# Mutating a nanobody against an archaeal PhoU domain-containing protein

Target, a PhoU domain-containing protein from Archaea: MAEDGDHRGVDAPGCPPGRRLRESGLRSPRECLGYRLITKSMERMADHAVNIARNSLALTLTSMDEEVLGELRMLSEAALDVFESSVESLFDDDYSAADGALQRAEELRGLEAGAIQKIIKYSPQGDVAALRLIIESIMRTAEYGADIAEIVMNMTIGGEIREE

Starting nanobody, numbered sequentially along the chain: QVQLVESGGGLVQAGGSLRLSCAASGFVSNYASMRWYRQAPGKEREWVAAILTITGKTYYADSVKGRFTISRDNAKNTVYLQMNSLKPEDTAVYYCNVEAQDDDGEVDDYWGQGTQVTVSA

Here is the predicted structure of the unmutated complex.
């Protein structure tokens, strides 16, 4: 017998209400699994924000080289854009928006090598390791957004397959 | 061989507008972004804006956000920087940049010769 919080299916505690529930009257087990995975991705993203702050404290610079600063700003904004677009696609049940966010995540991944080269070129050797970890945390944020977008796409495709 | 040629710079009064162009010639099949940088006299070169190649998403430095707009014309292989509400601190040589990534993850930089923008008070 199912207990509160114990051995429940995909409708376990922490499953947020969704637009699909309001529109269809009931939430499918696969949608509840998707929301649990999205919640975990948000927790991982918050952990990486803490990692960025900790690695920033390890830097020896009183000011950062403008080439490195500009790169980190651009990557951070792009990663945030991917994450926010992915979350929005979940609320809108929008496969096309999720696919767009996933494409931007892949494009952003292509920028990582150039960012690392700039850090090596423009940063003191003592700061390179911390700056690489900061870039990794930024890129992980985008990857968690991509995970959310992929979940949204899978929920949409799974529903279509079942209905057909 | 990739070549980048900037144009559209000049002298303008504060509050005015300019549109810079960067025409790319030669073939670059795997660049991830096209970017604008600027270098004011006595200062280090700084990033201004970027546009991603596949999705067309745009990003800006805080100092120009809301005033500058980067765009591209894929048919002409040209990137533009529309600069509005110009300030004297925008005075700089503006450079177009492309970073191309090969299959091994190596990144090659291509830079234009730059175009001067001067904003008078």
């Amino acid at each position: 017998m199912a207990e509160d919080g114990d051995h429940r299916g995909v409708d376990a505690p922490g499953c947020p209400p969704g637009r699909r529930l309001r529109e269809s009257g009931l939430r499918s087990p696969r949608e509840c699994l998707g929301y649990r995975l999205i919640t975990k991705s948000m927790e991982r993203m918050a952990d990486h924000a803490v990692n960025i702050a900790r690695n920033s404290l390890a830097l020896t610079l009183t000011s950062m080289d403008e080439e490195v600063l500009g790169e980190l700003r651009m990557l951070s904004e792009a990663a945030l854009d991917v994450f926010e677009s992915s979350v929005e696609s979940l609320f809108d049940d929008d496969y096309s928006a999720a696919d767009g966010a996933l494409q931007r995540a892949e494009e952003l991944r292509g920028l990582e090598a150039g960012a690392i080269q700039k850090i090596i070129k423009y940063s003191p050797q003592g700061d390179v390791a911390a700056l690489r970890l900061i870039i990794e945390s930024i890129m992980r944020t985008a990857e968690y957004g991509a995970d959310i977008a992929e979940i949204v796409m899978n929920m949409t495709i799974g529903g279509e397959i079942r209905e057909e | 061989q990739v070549q980048l040629v900037e144009s559209g710079g000049g002298l303008v009064q504060a509050g005015g507008s300019l549109r810079l162009s960067c025409a790319a010639s030669g073939f670059v099949s795997n660049y991830a972004s096209m970017r604008w940088y600027r270098q004011a006299p006595g200062k280090e070169r700084e990033w201004v804006a970027a546009i991603l190649t596949i999705t067309g998403k745009t990003y800006y430095a805080d100092s120009v956000k809301g005033r500058f707009t980067i765009s591209r014309d894929n048919a002409k292989n040209t990137v533009y920087l529309q600069m509005n509400s110009l300030k004297p601190e925008d005075t700089a040589v503006y450079y177009c940049n492309v970073e191309a990534q090969d299959d091994d993850g190596e990144v090659d930089d291509y830079w234009g010769q730059g175009t001067q923008v001067t904003v008078s008070a």

All structures and outcomes here are computed rather than measured, with effects on binding inferred from models of the complex.

## 1. Position 54

The first candidate mutates I to K at position 54, in CDR2. Binder I54 rests against target E107 and hydrogen-bonds to it through the backbone. The mutation is predicted to be strongly advantageous, and this candidate becomes the running best.

K54 keeps both contacts. Elsewhere, binder Y59 gains contact with target D81, while binder Y37 loses target E67 and K118, and binder E46 moves away from like-charged target E66. A positive side chain plausibly suits the acidic surroundings of E107, although no salt bridge appears.

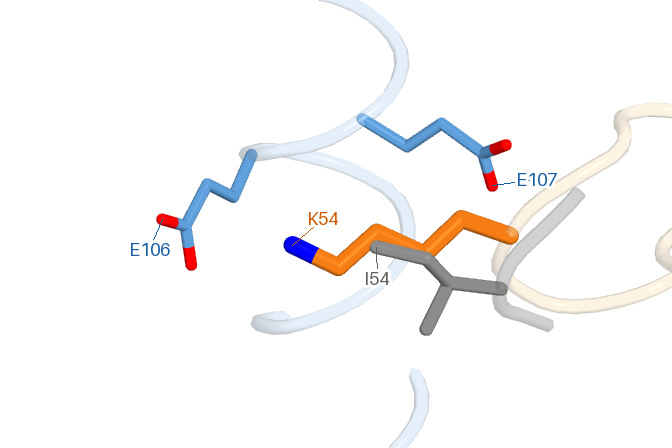
I to K at position 54 beside target E106 and E107, with the old side chain gray, the new one orange and target residues blue. Here and below, any dashes link polar atoms that lie close in one sampled model; the discussion ignores those that don't recur across predictions.

## 2. Positions 52 and 59

This candidate combines L to I at position 52 with Y to P at position 59, both in CDR2. Binder L52 touches target E107 and L111, while Y59 lies against target E77, A78 and D81, hydrogen-bonding to the last. The pair ranks far lower than the running best and is dropped.

No reliable binding arrangement emerges. Proline cannot replace tyrosine's ring or hydroxyl and may distort the strand, but either mutation could be responsible.

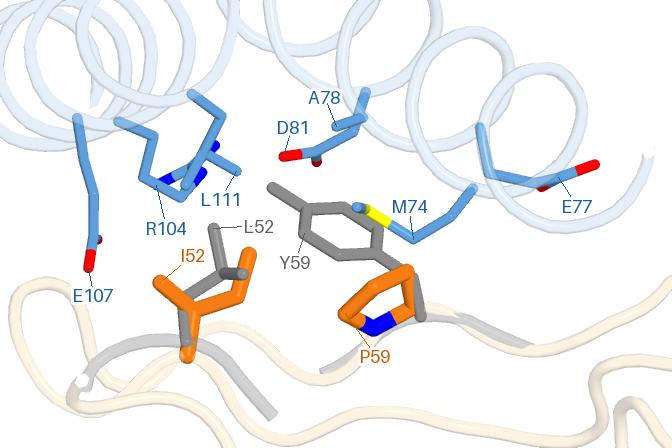
L to I at position 52 and Y to P at position 59, overlaid on the earlier pose near target E77, A78, D81, E107 and L111.

## 3. Position 99

In CDR3, E to R at position 99 replaces a residue that forms a salt bridge with target K118 but also lies near acidic target E71. The calculation strongly disfavors the change, so E99 stays.

The nanobody can no longer be placed with confidence. Repulsion from K118 may outweigh any attraction to E71.

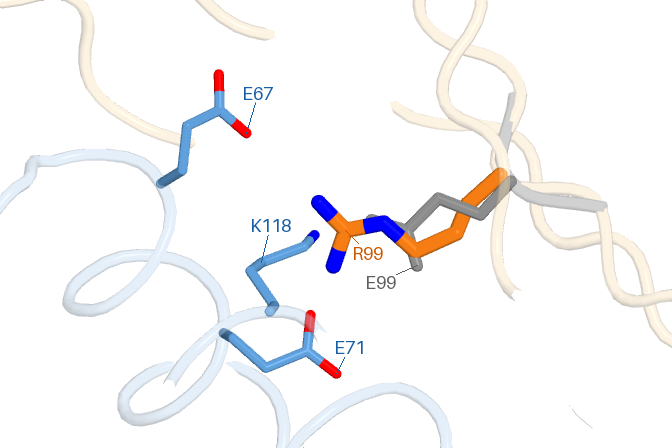
E to R at position 99, superimposed on the earlier pose with target E67, E71 and K118.

## 4. Position 107

The mutation V to P at position 107 alters a CDR3 residue that sits against target G114. It is expected to enhance affinity and joins the running best.

Binder P107 covers target A113 as well as G114. Binder D108 and D109 gain salt bridges to target K121, and D109 also meets target K118. Proline's restricted backbone may hold the loop in a shape that presents these aspartates to the lysines.

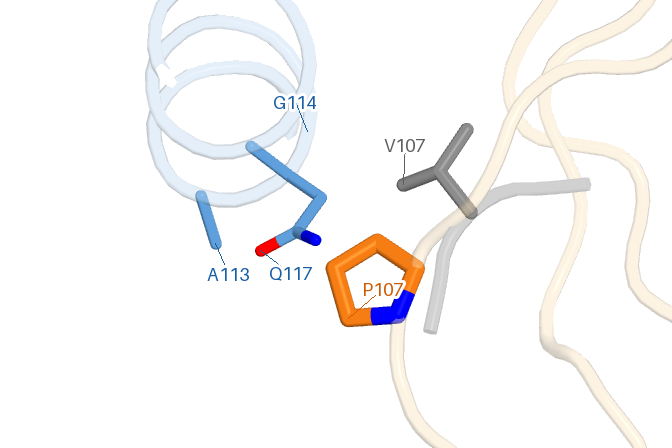
V to P at position 107, with target A113, G114 and Q117.

## 5. Position 99

Next comes E to K at position 99. In the running best, binder E99 touches target G114 and remains near target E71. Lysine is predicted to be severely damaging and is not kept.

The model finds no dependable pose. As with arginine, a positive charge may be unwelcome in a region that already holds binder R35 and target K118.

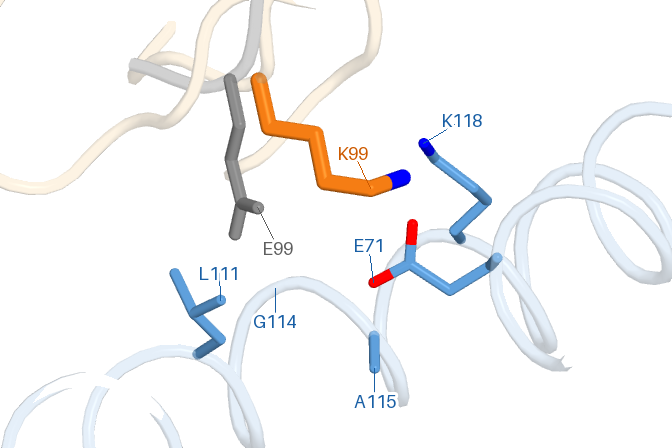
E to K at position 99, placed on the earlier pose among target E71, G114 and K118.

## 6. Position 50

Here A to V at position 50 enlarges a CDR2 side chain in contact with target M74. The candidate ranks lower, and alanine remains.

V50 still touches M74, but binder E44 loses contact with target E66, and binder W111 loses its hydrogen bond to target Y122. The branched side chain may need more room than is available, shifting the nanobody.

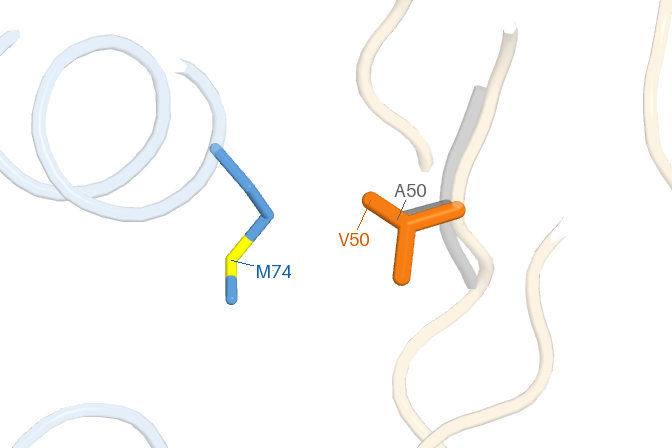
A to V at position 50, next to target M74.

## 7. Positions 99 and 109

Two CDR3 acids become amides: E to Q at position 99 and D to N at position 109. Binder E99 lies by target E71 and G114, while D109 forms salt bridges with target K118 and K121 and a hydrogen bond with target Y122. The pair is expected to reduce affinity sharply and is discarded.

Both amides only graze the target, and binder L52 and W111 lose their links to target L111 and Y122, respectively. Negative charge facing the lysines seems to matter, though the two mutations cannot be separated.

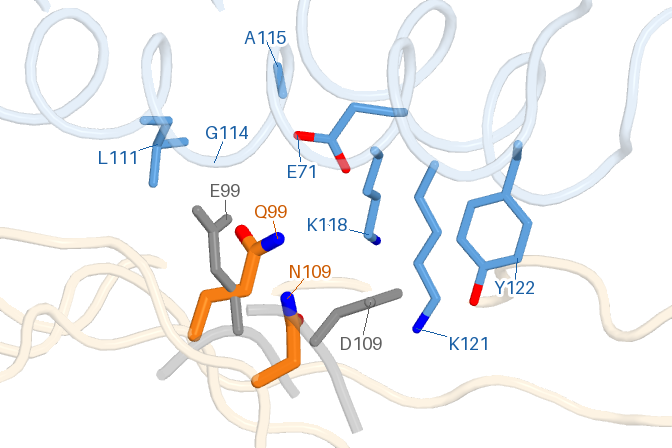
E to Q at position 99 and D to N at position 109, with target E71, G114, K118, K121 and Y122.

## 8. Position 97

At the base of CDR3, N to W at position 97 replaces a residue that scarcely reaches target K118. The calculation disfavors this candidate, leaving the running best unchanged.

W97 does press against K118, and binder E99 is no longer close to target E71, but the bond from binder W111 to target Y122 disappears. The bulky ring may win its contact at the expense of the surrounding fit.

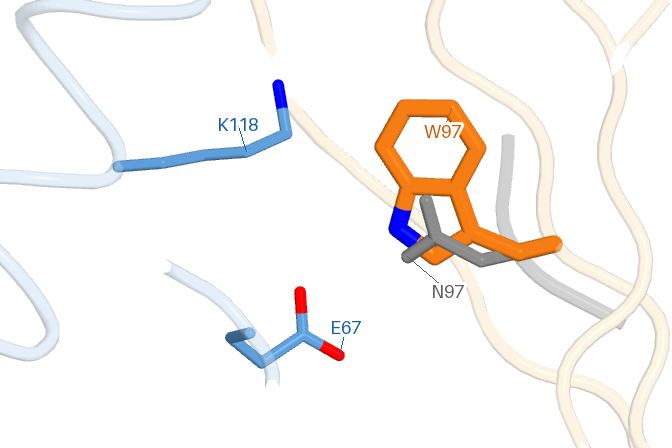
N to W at position 97, near target E67 and K118.

## 9. Positions 107 and 109

This candidate carries P to T at position 107 and D to F at position 109. Binder P107 covers target A113 and G114, and D109 engages target K118, K121 and Y122. The pair is predicted to be tolerated, ranking about level, and is not adopted.

T107 hydrogen-bonds to target Q117, and F109 lies across target G114 and K118. Binder D108 loses its salt bridge, while binder W111 switches its hydrogen bond from target Y122 to E67. New packing and hydrogen bonds apparently offset the lost charge pairs.

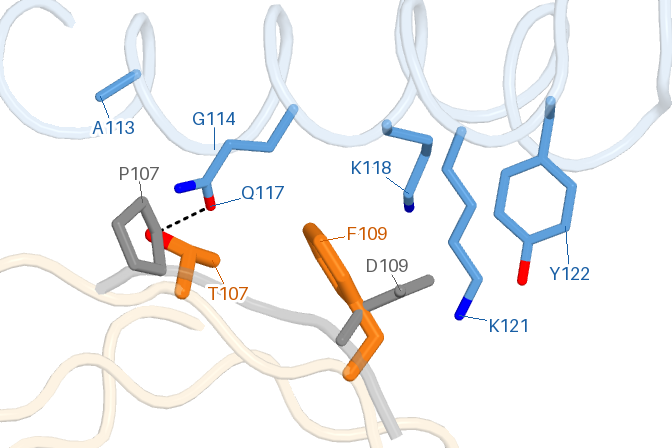
P to T at position 107 and D to F at position 109, with target G114, Q117, K118 and K121.

## 10. Position 52

With L to K at position 52, a positive side chain replaces the leucine lying against target E107 and L111. The candidate ranks far lower and is set aside.

No trustworthy complex is predicted. Although lysine might pair with E107, the site probably needs leucine's nonpolar surface.

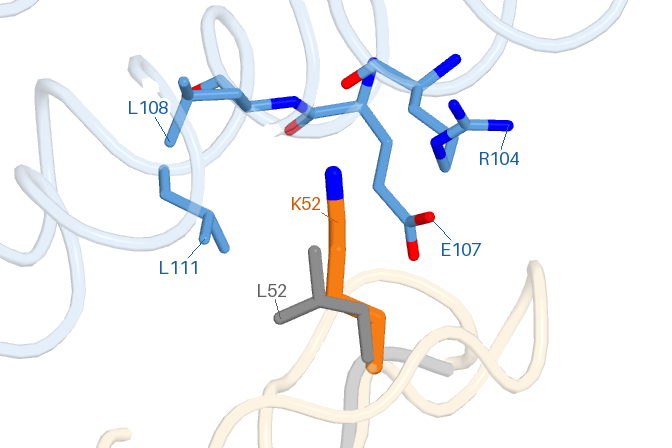
L to K at position 52, overlaid on the earlier pose with target R104, E107, L108 and L111.

## 11. Position 52

The mutation L to E at position 52 brings the opposite charge to the same contact with target E107 and L111. It is predicted to be highly damaging, so leucine stays.

The pose is again uncertain. That both charges fare poorly suggests a cost of burying a charged group here, whatever its sign.

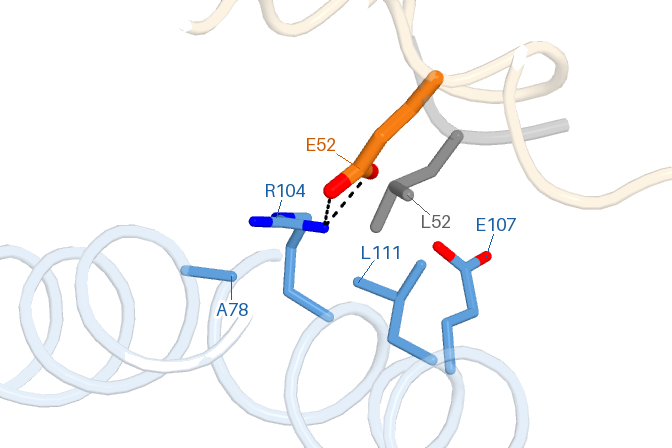
L to E at position 52, with target A78, R104, E107 and L111.

## 12. Position 50

Changing A to G at position 50 removes the methyl group that touches target M74. The candidate ranks about the same, and the running best keeps alanine.

G50 hardly reaches M74, and binder L52 loses target L111. However, binder R35 now meets M74, and binder N97 and D108 gain hydrogen bonds to target K118 and Q117, respectively. Set beside the valine result, this suggests that the site accepts lost volume more readily than added volume.

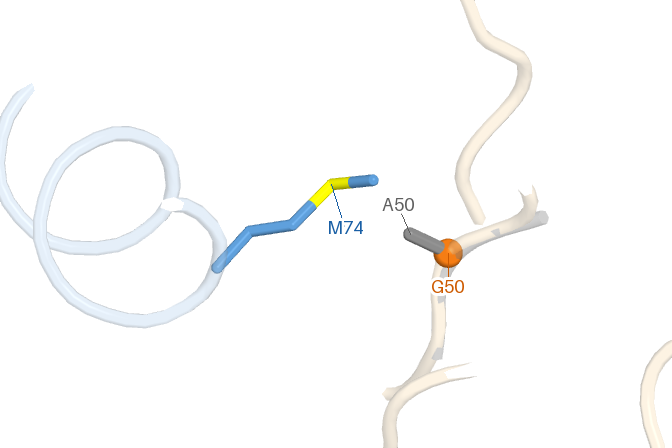
A to G at position 50, beside target M74.

## 13. Positions 52 and 108

Two aromatic residues enter through L to W at position 52 and D to Y at position 108. Binder L52 contacts target E107 and L111, and D108 pairs with target K121. The combination is expected to reduce affinity and is not retained.

W52 additionally reaches target A78 and L108, whereas Y108 makes no lasting contact. Binder R35 and Y37 gain contacts, but binder T55, Y59 and D109 each lose some packing. Crowding by tryptophan, the missing salt bridge or both could explain the result.

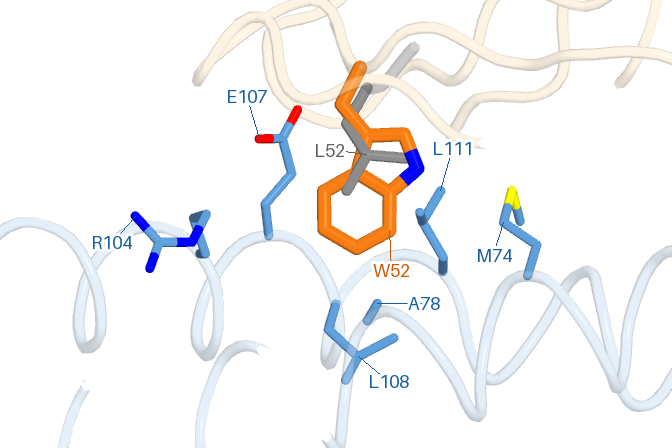
L to W at position 52, among target A78, E107, L108 and L111.

## 14. Positions 50 and 59

Here A to L at position 50 accompanies Y to I at position 59. Binder A50 touches target M74, and Y59 spans target E77, A78 and D81. The calculation heavily disfavors the pair, and neither is carried forward.

The nanobody docks differently, with L50 against target E143 and I59 against target E106. Extra bulk at position 50 and loss of the tyrosine may each undermine the original fit.

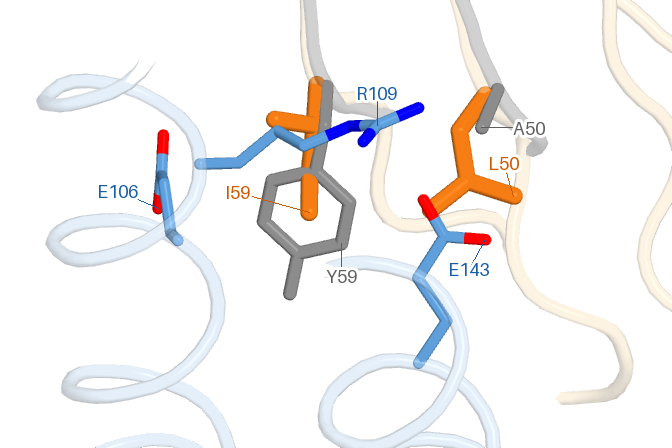
A to L at position 50 and Y to I at position 59, with the old binder superimposed on the new pose near target E106, R109 and E143.

## 15. Positions 53 and 57

This CDR2 candidate pairs T to D at position 53 with K to A at position 57. Binder T53 makes a backbone hydrogen bond to target E107. Binder K57 forms a salt bridge with target D81 but lies against positively charged target R104. The pair is favored by the calculation and becomes the running best.

D53 keeps the backbone bond, and A57 still touches R104, though the salt bridge is gone, as is the bond from binder W111 to target Y122. Less repulsion near R104 is a plausible explanation, but neither mutation is tested alone.

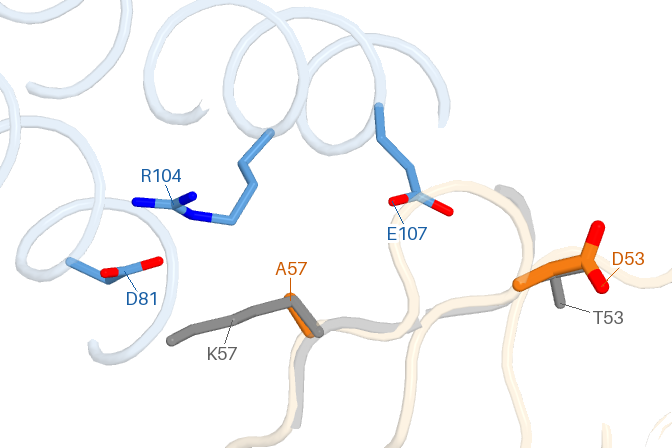
T to D at position 53 and K to A at position 57, with target D81, R104 and E107.

## 16. Positions 32 and 99

The mutations are A to V at position 32, in CDR1, and E to R at position 99. Binder A32 only brushes target E107 and L111, while E99 sits near target E71. This candidate ranks much lower and is dropped.

Its placement on the target is unresolved. Arginine alone has a similar effect in candidate 3, making it the likelier cause, while valine's contribution is unknown.

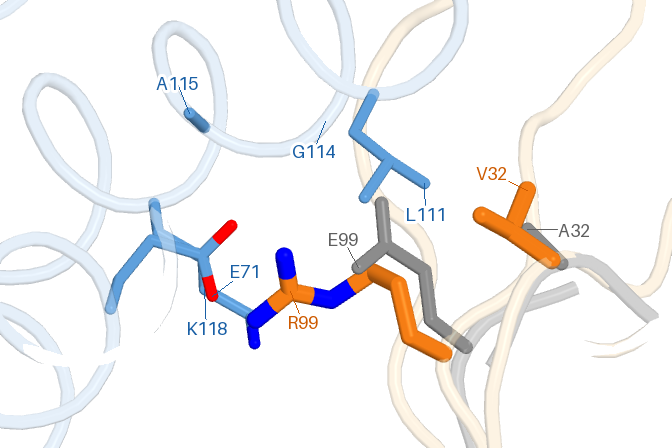
A to V at position 32 and E to R at position 99, overlaid on the earlier pose with target E71, L111 and K118.

## 17. Positions 35 and 54

This candidate joins R to F at position 35, in CDR1, with K to W at position 54. Binder R35 forms a salt bridge with target E71 close to target K118, and K54 contacts target E107. A large reduction in affinity is expected, so the running best stands.

No convincing pose results. Each mutation removes a positive charge near a target glutamate, and either could account for the loss.

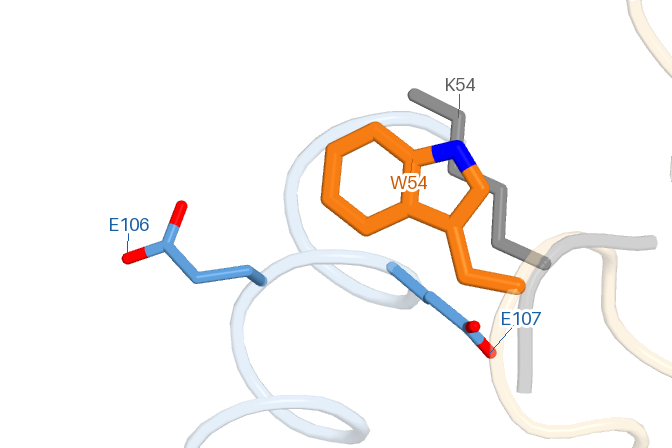
K to W at position 54, beside target E106 and E107.

## 18. Position 55

The mutation T to I at position 55 alters a CDR2 residue that touches target Q103, R104 and E107, bonding to E107 through both backbone and side chain. It is predicted to be very damaging and is rejected.

I55 retains Q103, R104 and the backbone bond, but loses the other contacts with E107. Binder Y59 loses its bond to target D81 and binder P107 leaves target A113, although binder D109 regains a salt bridge to target K118. Threonine's hydroxyl probably helps anchor the loop.

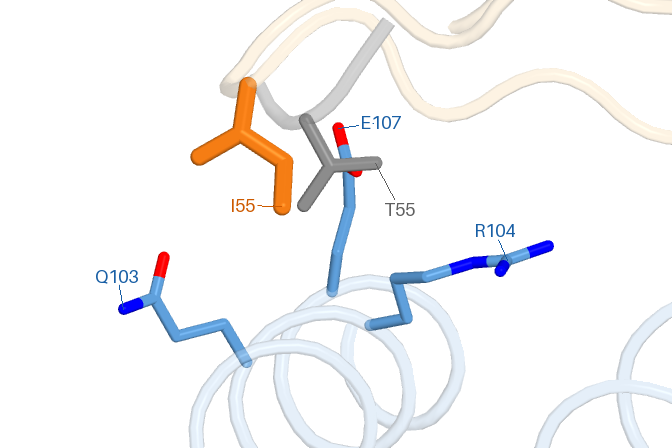
T to I at position 55, with target Q103, R104 and E107.

## What the predictions favor

The best design overall is candidate 15, which ranks far higher than the start and has a confidently predicted interface. It carries T to D at position 53, I to K at position 54, K to A at position 57 and V to P at position 107.

Its sequence is: QVQLVESGGGLVQAGGSLRLSCAASGFVSNYASMRWYRQAPGKEREWVAAILDKTGATYYADSVKGRFTISRDNAKNTVYLQMNSLKPEDTAVYYCNVEAQDDDGEPDDYWGQGTQVTVSA

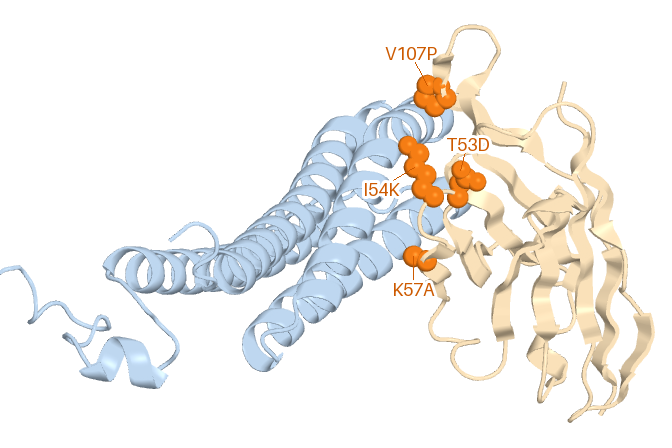
The whole final complex, with the target pale blue, the binder pale orange and side chains that differ from the start as orange spheres.

The predictions favor a CDR2 that grips target E107 through backbone bonds from positions 53 to 55, with lysine at 54, threonine's hydroxyl at 55 and a medium-sized nonpolar leucine at 52. Aspartate at 53 and alanine at 57 are favored as a pair. Along the target helix running from E66 to D81, the modelled interface uses binder W47, a small residue at 50 and tyrosine at 59. Binder R35, R45 and K65 pair there with target E71, E67 and E77, respectively, although none is mutated alone.

In CDR3, the calculation prefers glutamate at 99 and proline at 107. Aspartates at 108 and 109 appear to suit the target's lysines, though threonine at 107 together with phenylalanine at 109 does about as well.

The predictions argue against either charge at binder position 52, positive charge at 99, added bulk at 50 or 97, isoleucine at 55, and neutralizing 99 and 109 together.